Scientist: A phenylalanine on one of the target's helices marks this site on competence protein ComK, from Acholeplasmataceae. The binder is a minibinder of 94 residues.

The target sequence is MIYYIKNEADGGYVYPNRRKIAQSAKGALNKICMKYLTTIEGYLKSVEKIVSMKYKIPIVLSDTVSFFPTCCMKSYDVIFINFFAIEEIIYLENEIIFIFDETHQLKVNFKTKNYQRLVQTIFMILNYKKSLE

The starting binder is LSLEERLRIAVLDAKRFLRNLRAFMKVWTAQIARDAAGQGDDDDPDDPQAGTPAGKARKQARRAKQLRELKQLLKDKEAKHRSLKRRLAAAEGQ

Colleague: Whatever we call a binding effect here is a computational prediction rather than a measurement, and so is every structure. The starting design, our first lead, has no reliable placement on the target.

Scientist: Is binding better after L to K at position 21 and Q to D at position 66 of the binder, or not?

Colleague: Not. It's predicted to be worse, so neither is kept. The first puts a positive charge in place of a hydrophobic side chain on helix 1, and the second adds a negative charge to helix 2. Neither design has a dependable pose, and the substitutions come together, so I can't assign the loss to either.

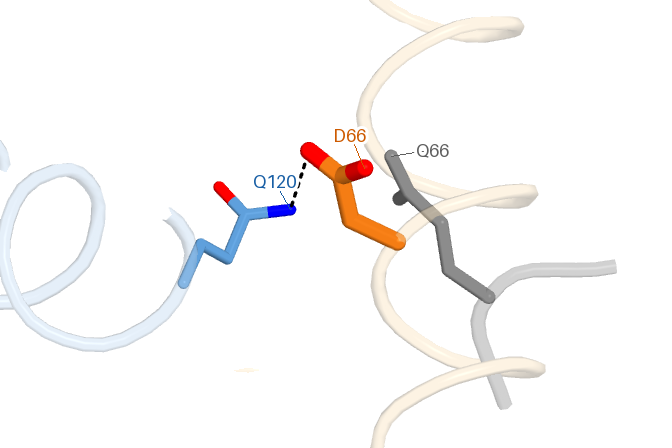
Q to D at binder position 66 is shown with target Q120, with the old side chain gray, the new one orange and the target's residues blue. In every panel, a dashed line is a polar contact in that particular model; a bond that most other predictions lack is treated as absent in the text.

Scientist: Would you keep the mutant with E to M at position 69, or drop it?

Colleague: Either way; predicted binding hardly shifts, and the start remains the current lead. Helix 2 trades an acid for a flexible nonpolar side chain, but the binder's placement stays uncertain, leaving no contacts to interpret.

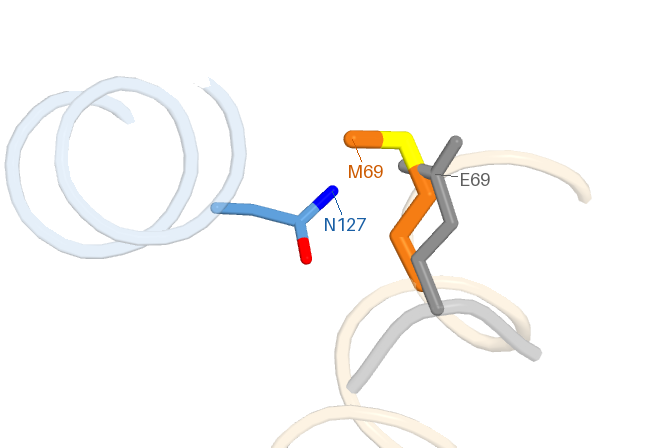
E to M at binder position 69 is shown with target N127.

Scientist: Is L to M at position 73 likely to hurt the interaction?

Colleague: No, it's actually predicted to help, and this mutant becomes the current lead. The binder now takes a well-defined pose, with M73 on helix 2 resting against target L126 and N127. Methionine is longer and more flexible than leucine, so it may fit that surface more easily while staying hydrophobic.

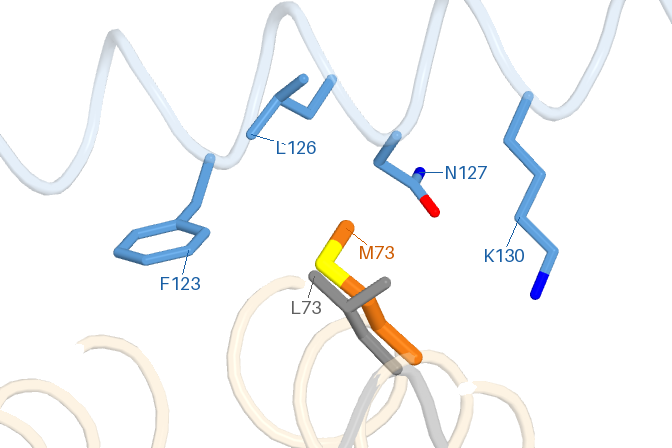
L to M at binder position 73 is shown with target F123, L126, N127 and K130.

Scientist: Is D to T at position 13 harmful or helpful?

Colleague: Very harmful, the prediction says, so the aspartate stays. D13 on helix 1 lies against target T64, whereas with threonine the binder no longer has a reliable pose. Threonine removes the charge and branches close to the backbone, which suits helices poorly. Either could contribute.

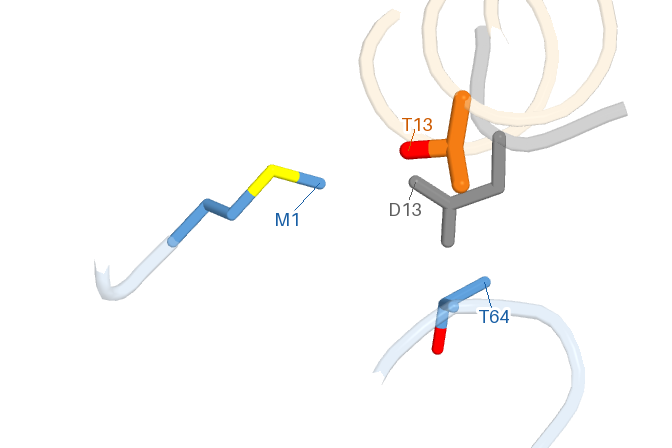
D to T at binder position 13 is shown with target M1 and T64.

Scientist: Should I expect R to D at position 63 to leave binding intact, or change it?

Colleague: Expect a change for the better, and it carries forward. The arginine on helix 2 has no lasting contact with the target, while the aspartate just grazes target Q120. Elsewhere, binder R16 comes to rest against target M1. So light a touch explains little, and the charge reversal may act indirectly on how the binder sits.

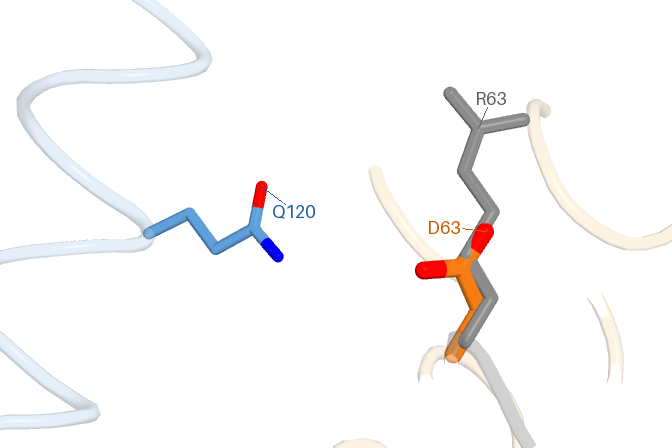
R to D at binder position 63 is shown with target Q120.

Scientist: How does E to L at position 69 fare against the current lead?

Colleague: It fares worse in the prediction and is dropped. Both side chains lean on target N127, but binder Q66 loses its hydrogen bond to target Q120. A branched hydrocarbon may sit awkwardly against the polar asparagine and disturb the neighbouring turn of helix 2.

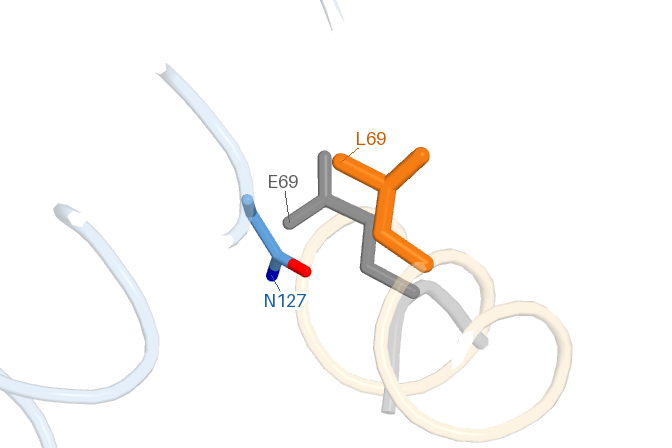
E to L at binder position 69 is shown with target N127.

Scientist: Is binding better after K to H at position 77, or not?

Colleague: Not better; it's predicted to be about unchanged, so the current lead keeps lysine. K77 on helix 2 forms a salt bridge with the target's D63, and histidine makes a hydrogen bond to the same residue. That carboxylate seems to accept either kind of polar partner.

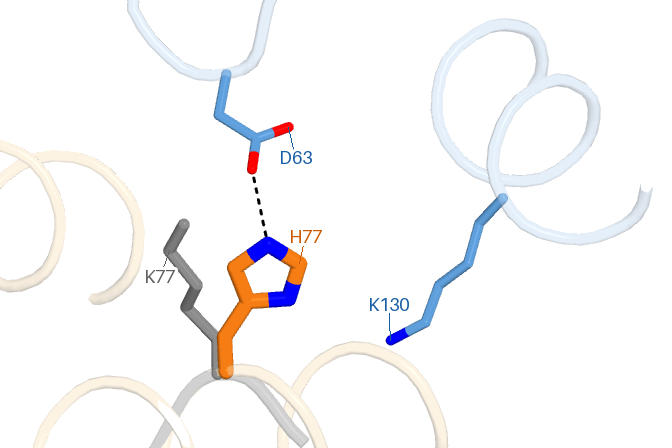
K to H at binder position 77 is shown with target D63 and K130.

Scientist: Would you keep or drop F to Y at position 24?

Colleague: Drop it; predicted binding suffers. Either ring, projecting from helix 1, nestles against target V119, Q120 and F123, so the contacts don't explain the difference. My inference is that tyrosine's hydroxyl sheds water in this largely nonpolar patch without gaining a hydrogen bond in return.

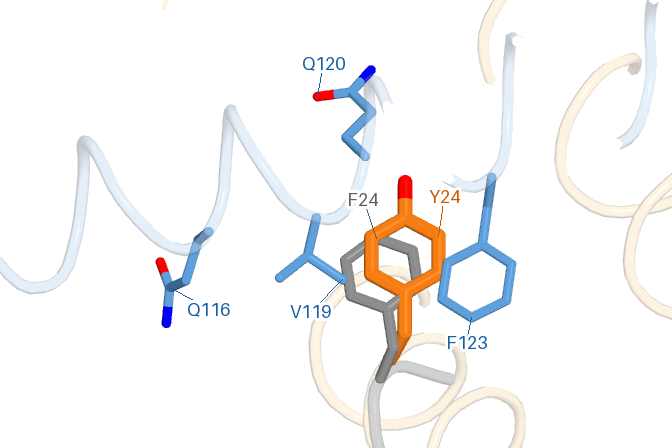
F to Y at binder position 24 is shown with target Q116, V119, Q120 and F123.

Scientist: Is D to Q at position 46 likely to hurt the interaction?

Colleague: No, the modelled interaction stays about the same, and the current lead stands. The aspartate, in a binder loop, only brushes target S52, and glutamine brushes both V51 and S52. With such glancing contact, charge and length probably matter little.

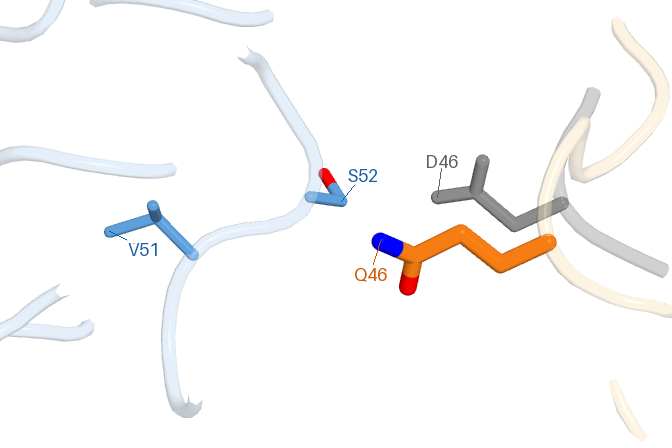
D to Q at binder position 46 is shown with target V51 and S52.

Scientist: Is D to G at position 13 harmful or helpful?

Colleague: Harmful, apparently, and by a large predicted margin, so it is dropped. Glycine gives up the contact with target T64 and only skims target M1. Binder R16 leaves M1, and binder D41 loses its salt bridge to target K113, although binder D42 moves against that lysine. Glycine and threonine both lack the carboxylate and are both poor helix formers, so charge and helix geometry each remain plausible reasons.

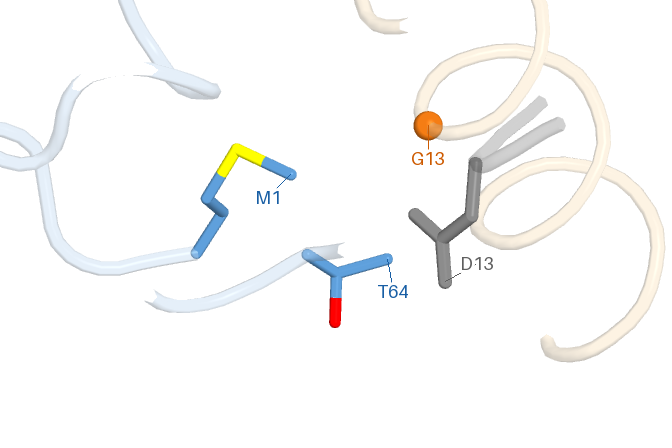
D to G at binder position 13 is shown with target M1 and T64.

Scientist: Should I expect E to H at position 69 to leave binding intact, or change it?

Colleague: Expect a change for the worse, so glutamate stays. Histidine keeps the contact with target N127 and even adds a hydrogen bond to it. The contacts don't account for the loss, which is a reminder that an extra hydrogen bond need not improve a design.

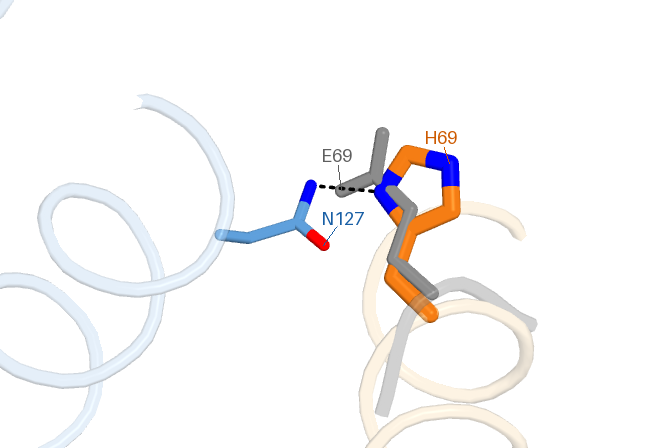
E to H at binder position 69 is shown with target N127.

Scientist: How does N to Q at position 20 fare compared with the current lead?

Colleague: It's predicted to fare better, and it takes over as the current lead. The asparagine on helix 1 simply rests on target F83. Glutamine keeps that contact and forms hydrogen bonds to the backbone of target F83 and I86. It carries the same amide on a chain one methylene longer, which probably supplies the reach those bonds need.

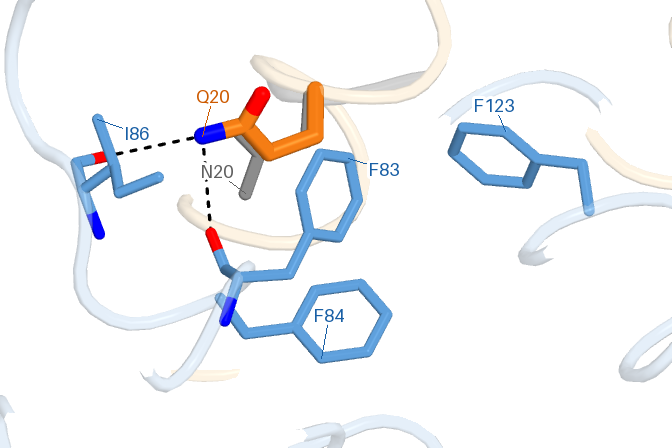
N to Q at binder position 20 is shown with target F83, F84, I86 and F123.

Scientist: Is binding better after R to L at position 16, or not?

Colleague: Not. It's computed to be worse, and arginine is retained. Leucine still touches target M1 from helix 1, but the salt bridge between binder D41 and target K113 disappears. Arginine's length or charge may help position the binder in a way that matters even at the loop.

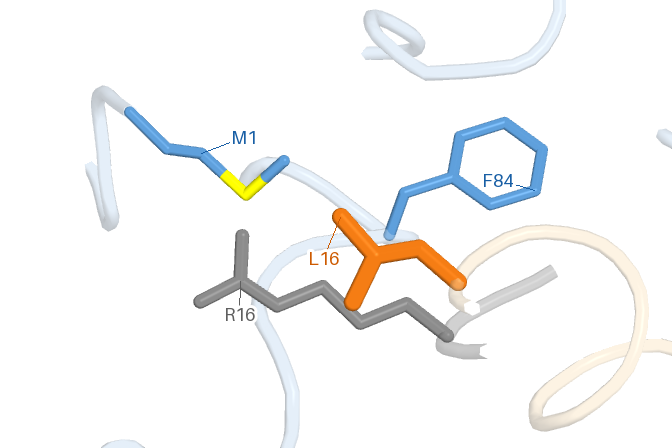
R to L at binder position 16 is shown with target M1 and F84.

Scientist: Would you keep the mutant with E to Q at position 69, or drop it?

Colleague: Either way; predicted binding barely moves, so the current lead is unchanged. In this background glutamate both lies against target N127 and hydrogen-bonds to it, and glutamine does likewise, so the charge looks dispensable. Shape may matter more, since the leucine branch and histidine ring do worse. Unbranched methionine is also tolerated, though in a design with no settled pose.

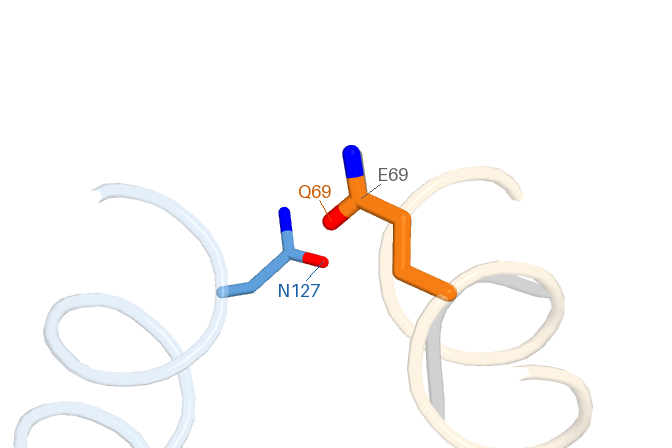
E to Q at binder position 69 is shown with target N127.

Scientist: Is M to R at position 73 likely to hurt the interaction?

Colleague: Yes, it's expected to hurt, so methionine stays. In the current lead M73 fits against target F123, L126 and N127. Arginine instead forms a salt bridge with the target's D63, hydrogen-bonds to the backbone of L126 and lies along K130. Meanwhile binder F17 loses target L126, and binder E69 loses both its packing and its hydrogen bond with N127. The new polar links apparently don't repay the disrupted packing.

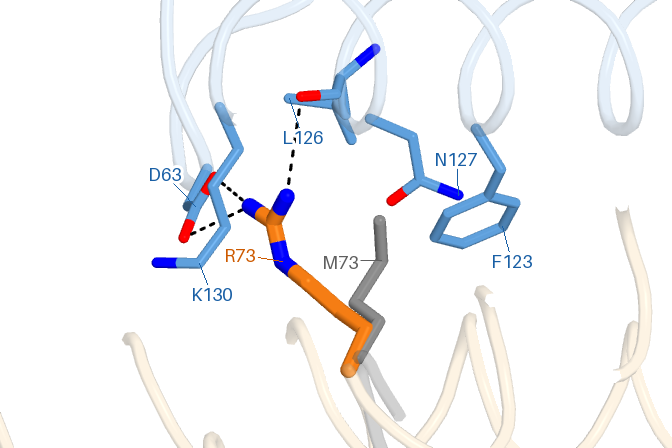
M to R at binder position 73 is shown with target D63, F123, L126, N127 and K130.

Scientist: Is F to L at position 17, together with Q to F at position 72, harmful or helpful?

Colleague: Harmful, going by the prediction, and neither is kept. F17 on helix 1 spans target D63, F84, F123 and L126, while the smaller leucine reaches only D63 and F84. Position 72 on helix 2 merely grazes target K130 with either side chain. Binder D42 gains contact with target K113, and binder E69 loses its hydrogen bond to target N127. I suspect the missing ring at position 17, but no mutant separates the substitutions.

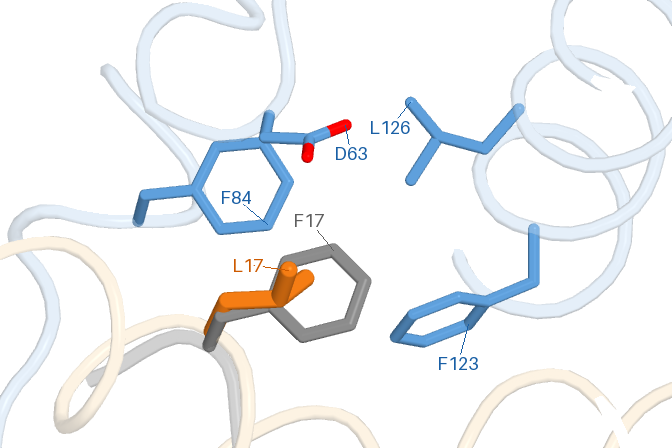
F to L at binder position 17 is shown with target D63, F84, F123 and L126.

Scientist: Should I expect W to L at position 28, along with Q to L at position 66, to leave binding intact or change it?

Colleague: Expect a change for the better; both carry forward. On helix 1, tryptophan presses against target Q120, which leucine scarcely reaches. On helix 2, L66 gives up glutamine's hydrogen bonds to the side chain and backbone of Q120, but still lies against it and now meets target M124. The binder's D63 gains a hydrogen bond to Q120, while binder F17 and M73 lose contact with target F123. Plausibly the pair adds hydrophobic contact while leaving Q120 a polar partner, though neither substitution can take the credit alone.

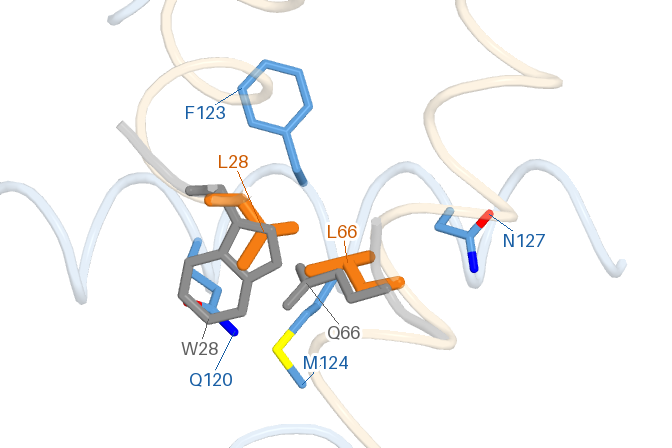
Q to L at binder position 66 and W to L at position 28 are shown with target Q120, F123, M124 and N127.

Scientist: Which design ranks best overall?

Colleague: That last mutant, which is predicted to bind far better than the start and has a confidently modelled interface. It carries N to Q at position 20, W to L at position 28, R to D at position 63, Q to L at position 66 and L to M at position 73.

Its sequence is LSLEERLRIAVLDAKRFLRQLRAFMKVLTAQIARDAAGQGDDDDPDDPQAGTPAGKARKQARDAKLLRELKQMLKDKEAKHRSLKRRLAAAEGQ

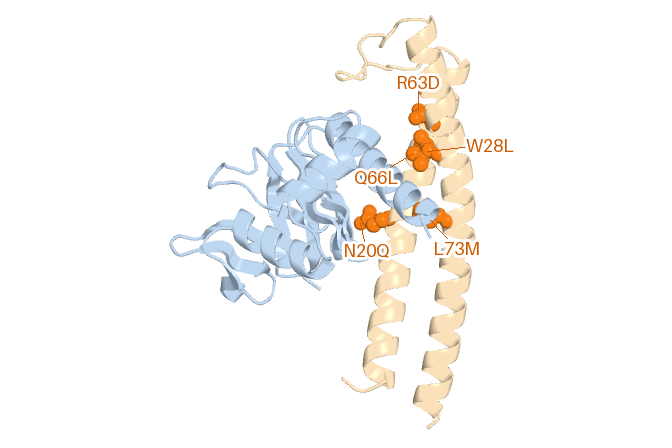
The whole final complex is shown with the target pale blue, the binder pale orange and the side chains that differ from the start as orange spheres.

Scientist: So what does this target want from a binder?

Colleague: The predictions favor a hydrophobic centre, with binder L21, F24 and L70 gathered on target F123. Beside it they favor flexible methionine at 73 against target L126 and N127. Paired substitutions, which are weaker evidence, point to phenylalanine at 17 across target F84 and L126, and to leucines at 28 and 66, the latter reaching target M124.

Around that centre they favor aspartate at binder position 13, arginine at 16, a glutamine at 20 that can reach the target's backbone, and aspartate over arginine at 63. Position 69 seems to prefer an unbranched chain such as glutamate or glutamine. Salt bridges join binder R19, D41, D76 and K77 to target E87, K113, K130 and D63 respectively, although histidine serves about equally at 77. Loop position 46 likewise tolerates glutamine.

Above all, the predictions argue against threonine or glycine at binder position 13. They also disfavor leucine at 16, leucine or histidine at 69, and bringing polar groups into the hydrophobic centre, as tyrosine at 24 and arginine at 73 do.